# Tuning a minibinder against a bacterial toxin

The target is a bacterial RelE/ParE family toxin from a type II toxin-antitoxin system.

Target sequence: MQRWKIAFYENEDGNYPVQDYLFDGKNETDFIVIFNVIQRLSRIGQYLLDTNMAKRLGGDLYELRKNRHRIIYAQDGDRFILLSAFLKKTQKTPTKELIRAKKHLEKYRKTGKCLEFNIPDSR

Starting binder sequence: MKLVNKYISKLSKKQKKKLAKYEKDLKVYRKVTLKAIKDMGEDPSKVSDEELEERVISFIAFLVQ

Folding the sequences together gives this model.
Amino acid sequence: MQRWKIAFYENEDGNYPVQDYLFDGKNETDFIVIFNVIQRLSRIGQYLLDTNMAKRLGGDLYELRKNRHRIIYAQDGDRFILLSAFLKKTQKTPTKELIRAKKHLEKYRKTGKCLEFNIPDSR
Amino acid sequence: MKLVNKYISKLSKKQKKKLAKYEKDLKVYRKVTLKAIKDMGEDPSKVSDEELEERVISFIAFLVQ
Repeated sequence: MQRWKIAFYENEDGNYPVQDYLFDGKNETDFIVIFNVIQRLSRIGQYLLDTNMAKRLGGDLYELRKNRHRIIYAQDGDRFILLSAFLKKTQKTPTKELIRAKKHLEKYRKTGKCLEFNIPDSR
Repeated sequence: MKLVNKYISKLSKKQKKKLAKYEKDLKVYRKVTLKAIKDMGEDPSKVSDEELEERVISFIAFLVQ
């Protein structure tokens, strides 16, 4: 059962960079595996930080981790906003990815624009 | 299966057309999800059929949004 809402950051062009990353040219295994990590975040929230699937980056930023995939997110009440995504090249999150996510978070806080994903009512 | 079929029957024609593009992903979803559950430290044999159906429904909802 979902306990936290998941939302995708919407950029100025009306696109969703994280959603686009997930759908971009991937095989079914990577997509399903990353989606399962997102679903677990939705179910247990920040208890995910007790695992290797999430990491605190500092400030308000956190990172989902699976294989080489990285998704930077923030918490907004009962919602996790997915801000940016990238392929890991080094152990440390690159400074450019932190700056990008911080800019996306700032814009999200000003506009409130996102694509919220909710588990549908099974009834 | 019952919950998933009920959910699919409620989808619009446009959503069903969109879902058809992911037939391959749906075919392997159960197997990959059970493996992912195990890799996350849970026991996949303790995941009820109802919970697995809910996860499939959530995946379908994401695909057709």

All structures and binding effects here are computational predictions, not measurements.

## 1. Y22R and Y29R

The starting design is the current lead. In its second helix, Y22 rests against target F23, while Y29 touches target I32 and hydrogen-bonds to Q39. When both become arginine, predicted binding gets much worse.

The mutant has no reliable pose. Charged side chains probably suit these greasy neighbors poorly, but the two effects cannot be separated.

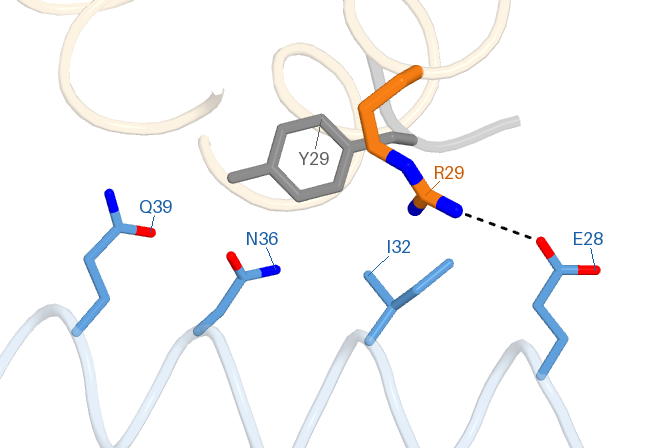
Y29R near target E28, I32, N36 and Q39, with the old side chain gray, the new one orange and target residues blue. Throughout, dashed lines are the polar contacts of just the one model drawn; the text goes by what most predictions agree on, which may be fewer bonds.

## 2. F62L

Binder F62, in the third helix, nestles among target F8, Q19, L22, F23, F31, F35 and F117. F62L weakens predicted binding.

The model cannot place this mutant with confidence. Leucine is hydrophobic too, but may lack the size and flat face to fill this aromatic pocket.

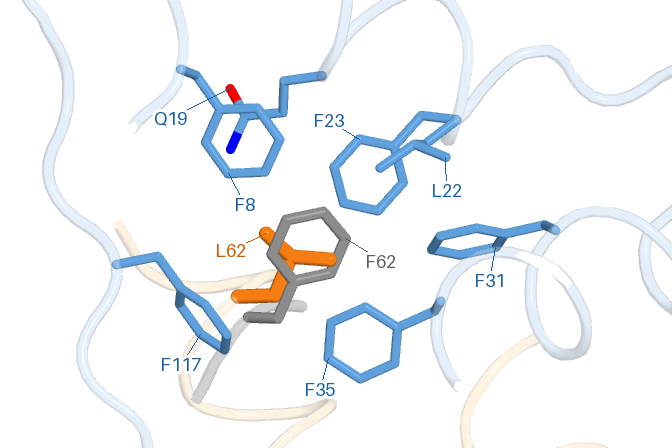
F62L amid target F8, Q19, L22, F23, F31, F35 and F117.

## 3. Q65T

The binder's last residue, Q65, leans on target L115. As far as modelled binding goes, Q65T is detrimental.

The pose is uncertain, though the shorter threonine may simply fail to reach L115.

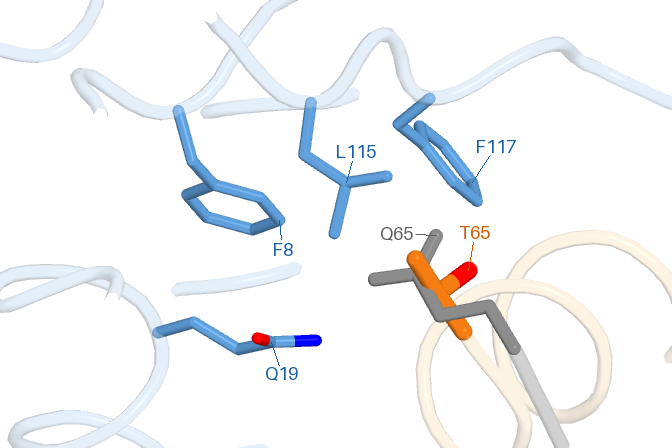
Q65T near target F8, Q19, L115 and F117.

## 4. K6G

K6, in the binder's first helix, makes no lasting contact with the target. After K6G, the binder is expected to bind more loosely.

No dependable pose emerges, and contacts do not explain the loss. Flexible glycine may destabilize the helix.

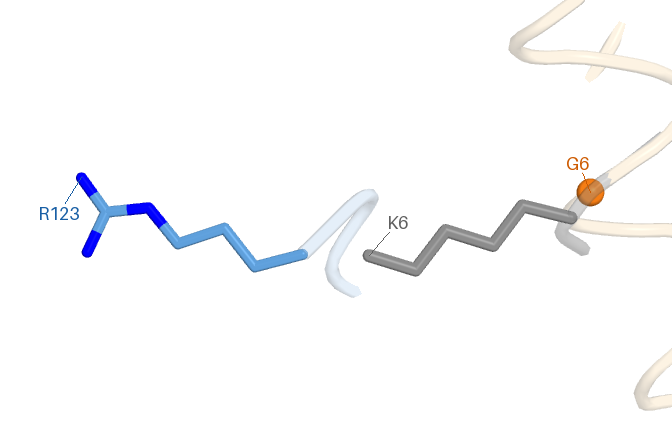
K6G near target R123, with the mutant overlaid on the earlier design's pose.

## 5. D25H

D25, in the binder's second helix, only grazes target F31 and I32. D25H is predicted to be highly favorable for binding, and this mutant becomes the current lead.

H25 settles against target E28 and F31, and binder I57 now meets target S122. Histidine plausibly removes a negative charge near E28 while offering F31 a ring to lean on.

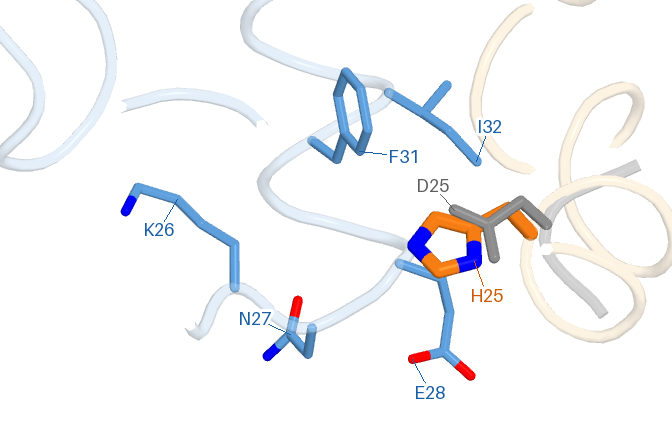
D25H near target K26, N27, E28, F31 and I32.

## 6. H25F

The new H25 lies against target E28 and F31. H25F yields a binder predicted to grip the target less firmly than the current lead, so histidine stays.

Phenylalanine touches the same residues, leaving the contacts uninformative. A polar ring may better suit a site that is part charged and part aromatic.

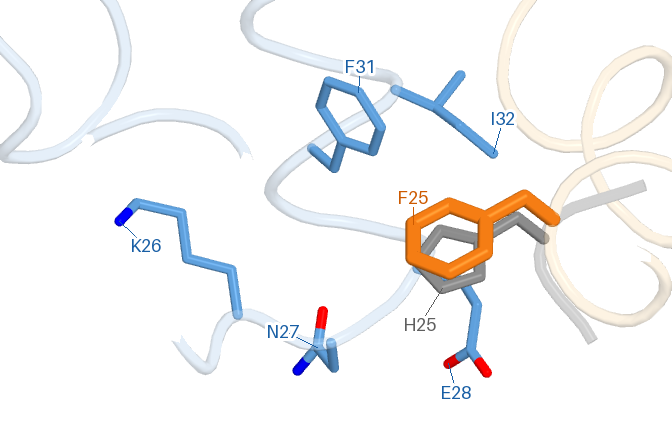
H25F near target K26, N27, E28, F31 and I32.

## 7. L63E

L63, in the binder's third helix, covers target F23 and F31. When it comes to L63E, predicted binding gets far worse.

The mutant finds no convincing pose. Pressing a carboxylate against these rings would probably strip away its water with nothing to compensate.

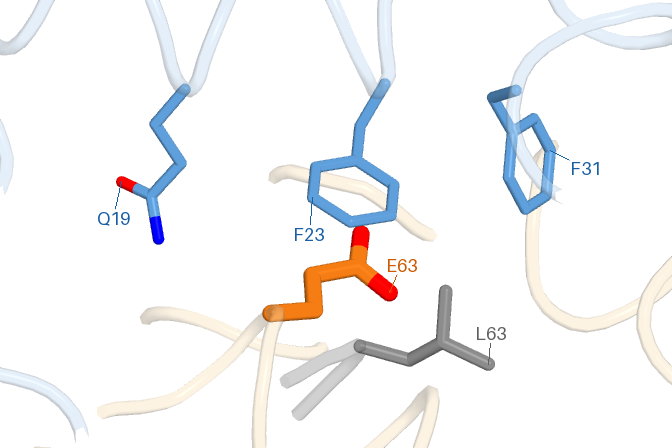
L63E near target Q19, F23 and F31.

## 8. F59V

One helical turn earlier, binder F59 spans target F31, I32 and F35. F59V greatly weakens computed binding.

Valine reaches only F35, and binder I57 loses target S122. Hydrophobicity alone seems insufficient where the side chain must bridge a broad surface.

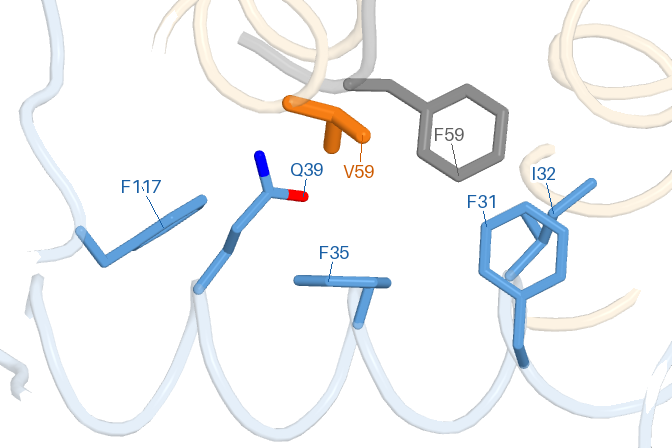
F59V near target F31, I32, F35, Q39 and F117.

## 9. Y29F

In the current lead, binder Y29 touches target I32 but no longer shows its starting hydrogen bond to Q39. For predicted binding, Y29F is strongly beneficial, and it is carried forward with H25.

F29 contacts both I32 and F35 on the target, and binder Q65 gains target F117. Shedding an apparently unpaired hydroxyl may let the ring sit more comfortably on this nonpolar patch.

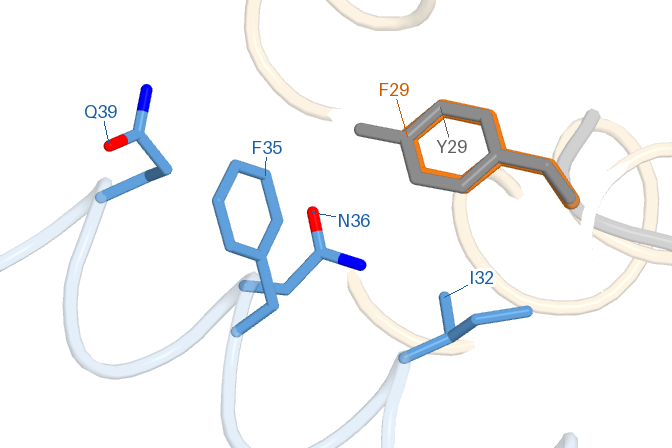
Y29F near target I32, F35, N36 and Q39.

## 10. F62Y

Binder F62 sits among target F8, L22, F23, F31, F35 and F117. After F62Y, the binder is predicted to bind much more loosely.

Tyrosine loses F8 and L22, and binder Q65 loses target F117, although binder Y22 gains target F31. The pocket seems to have little room for a hydroxyl. Together with F62L, this suggests a close fit to phenylalanine.

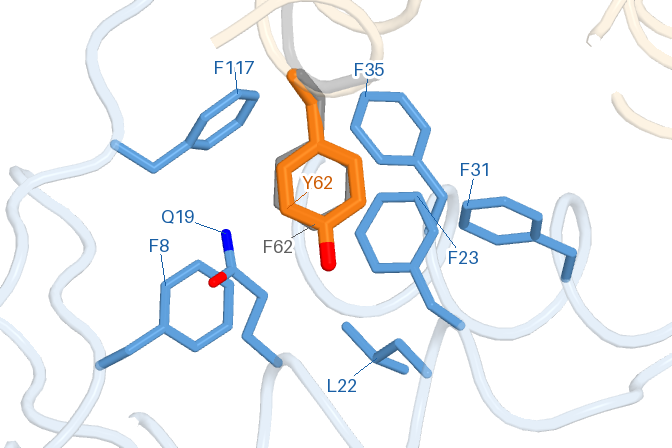
F62Y amid target F8, Q19, L22, F23, F31, F35 and F117.

## 11. Y22T

Binder Y22 rests on target F23. Y22T is very unfavorable for modelled binding.

Threonine makes no persistent contact, and binder F62 also loses F23, while binder E54 gains a hydrogen bond to target S122. The large ring probably helps enclose F23, which threonine is too short to do.

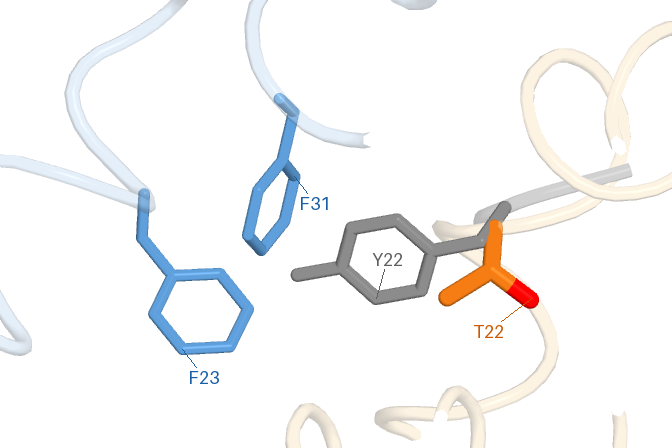
Y22T near target F23 and F31.

## 12. V32N

V32, in the binder's second helix, fits against target T29 and I32. V32N yields a binder predicted to hold on far less firmly than the current lead.

Asparagine keeps only I32, and the helix's contacts shift. Binder K24 and H25 leave target E28, H25 meets target F23, and binder V28 and F29 meet target F31. Binder T33 loses its hydrogen bond to target N36. A polar amide may seat the helix less well than valine does.

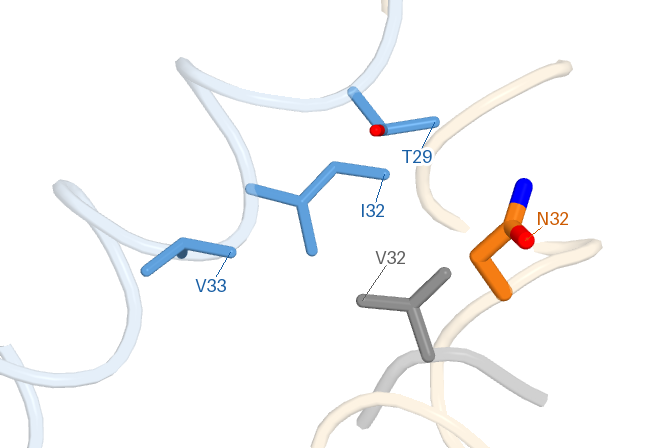
V32N near target T29, I32 and V33.

## 13. Y7Q

Y7, in the binder's first helix, lies on target P120. With Y7Q, predicted binding gets much worse.

No trustworthy pose is found. Aromatic rings stack well on proline, and glutamine likely cannot replace that flat surface.

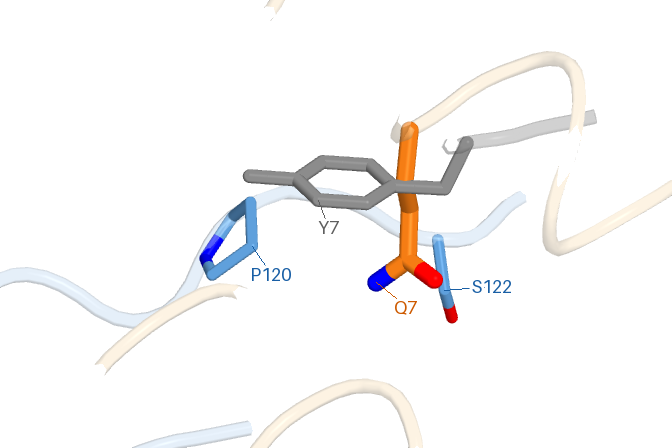
Y7Q near target P120 and S122, with the mutant overlaid on the earlier design's pose.

## 14. K24R

K24, in the binder's second helix, lies alongside target E28. K24R has essentially no effect on predicted binding, and the current lead keeps lysine.

Arginine also touches E28, though binder Q65 loses target F117. Either long, positive side chain appears adequate here.

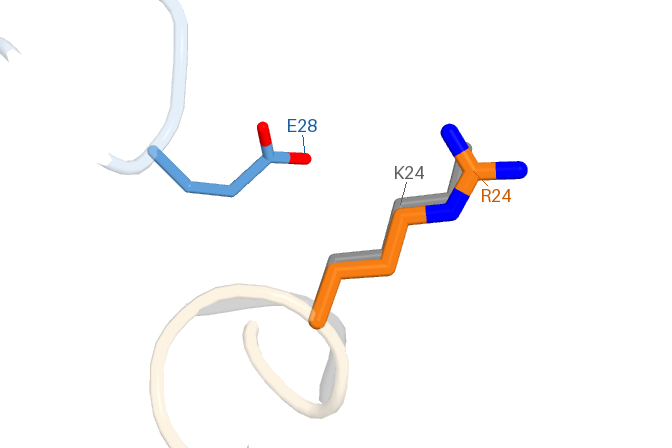
K24R beside target E28.

## 15. R55E

R55, in the binder's third helix, sits close to the like charge of target R43. As far as computed binding goes, R55E is detrimental.

Glutamate does form salt bridges with target R40 and R43 and hydrogen-bonds to Q39, and binder S58 gains target I119. However, binder E42 loses its bridge to R40, while binder L63 and Q65 lose target F23 and F117, respectively. These losses may outweigh the attractive new pairings.

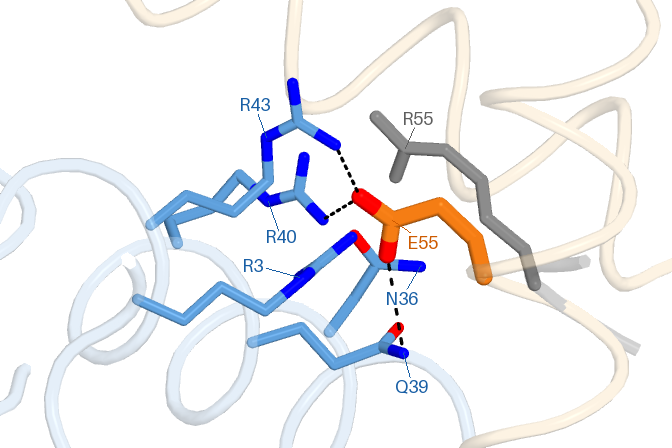
R55E near target R3, N36, Q39, R40 and R43.

## 16. D39L and E42D

Binder D39, in the second helix, just brushes target K66, and E42, in the following loop, forms a salt bridge with target R40. After D39L and E42D, the binder is expected to bind more loosely.

D42 keeps the bridge, while L39 finds no stable partner. Removing a charge near K66 or shortening the bridging side chain could each be responsible.

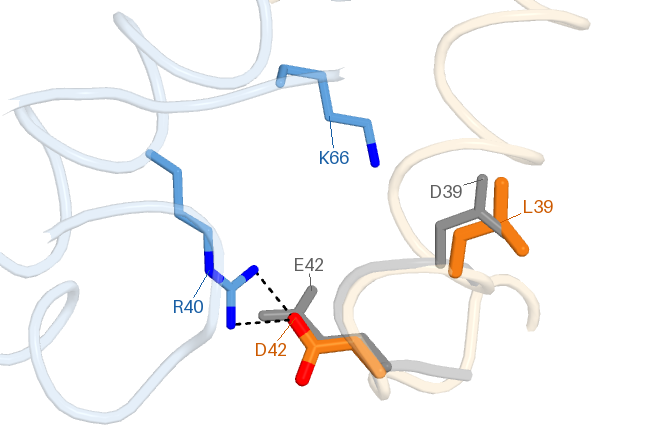
D39L and E42D with target R40 and K66.

## 17. A36E and L63Q

Binder A36, in the second helix, touches target N36, and binder L63 covers target F23 and F31. Together, A36E and L63Q are predicted to be highly unfavorable for binding.

On the target, E36 touches V33, hydrogen-bonds to N36 and forms a salt bridge with K66, but Q63 retains only F31. Among other shifts, binder R55 nears the like charge of target R40. The earlier L63E result makes polarity at position 63 a suspect, though neither substitution is tested alone.

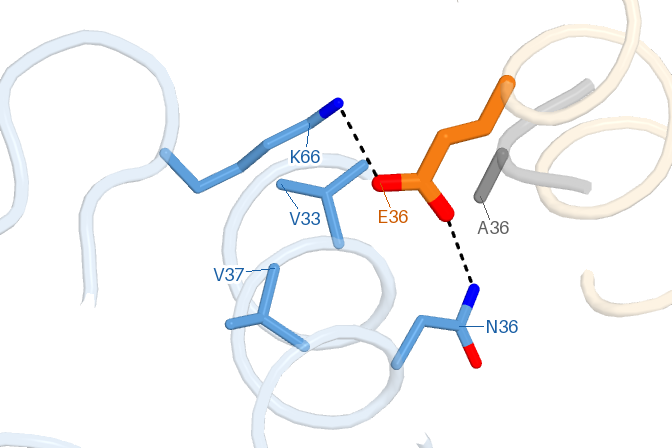
A36E near target V33, N36, V37 and K66.

## 18. V32Q

Binder V32 still contacts target T29 and I32. V32Q yields a binder with a much weaker predicted grip than the current lead.

Like asparagine, glutamine keeps I32 and loses T29, while binder R55 picks up target Q39. That both amides fare poorly suggests a preference for a compact, nonpolar side chain.

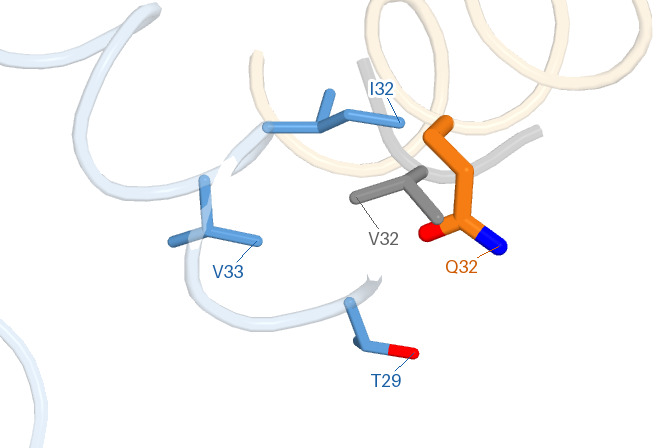
V32Q near target T29, I32 and V33.

## 19. A36D and S58T

Binder A36 touches target N36, while S58, in the third helix, only skims target F35, Q39, F117, I119 and P120. With A36D and S58T, predicted binding gets better, and this mutant becomes the current lead.

D36 meets target V33 and forms a salt bridge with K66, and T58 sits snugly against target F35, F117 and I119. Binder T33 stops packing on target N36 but keeps its hydrogen bond, and binder Q65 loses target F117. The charge pair and the extra methyl group could both help, so neither takes sole credit.

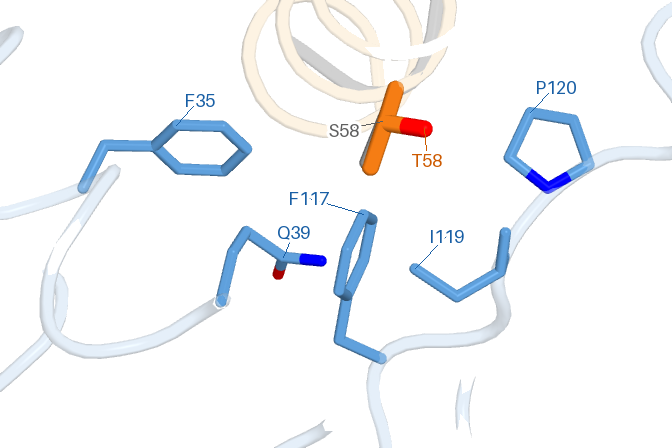
S58T near target F35, Q39, F117, I119 and P120.

## The final design

The best design carries D25H, Y29F, A36D and S58T. It is predicted to bind far better than the start, with a confidently modelled interface.

Final binder sequence: MKLVNKYISKLSKKQKKKLAKYEKHLKVFRKVTLKDIKDMGEDPSKVSDEELEERVITFIAFLVQ

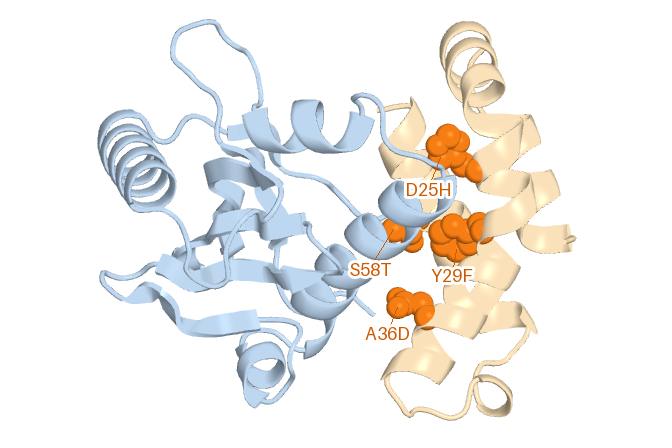
The whole final complex, with the target pale blue, the binder pale orange and side chains that differ from the start as orange spheres.

## What this target wants

The predictions favor close hydrophobic packing over target F23, F31, I32, F35 and F117. On the binder, that means phenylalanine at 29, 59 and 62, leucine at 63 and valine at 32. Tyrosines at 7 and 22 cover target P120 and F23.

At the polar margins, the models favor histidine at binder position 25 and accept lysine or arginine at 24, all beside target E28. Binder T33 hydrogen-bonds to target N36, and binder E42 pairs with target R40. Aspartate at 36, facing target K66, and threonine at 58 are favored as a pair.

The predictions argue against shrinking the aromatic anchors, adding polarity at 32, 62 or 63, placing glycine at 6 or threonine at 65, and pursuing new salt bridges at the expense of existing contacts.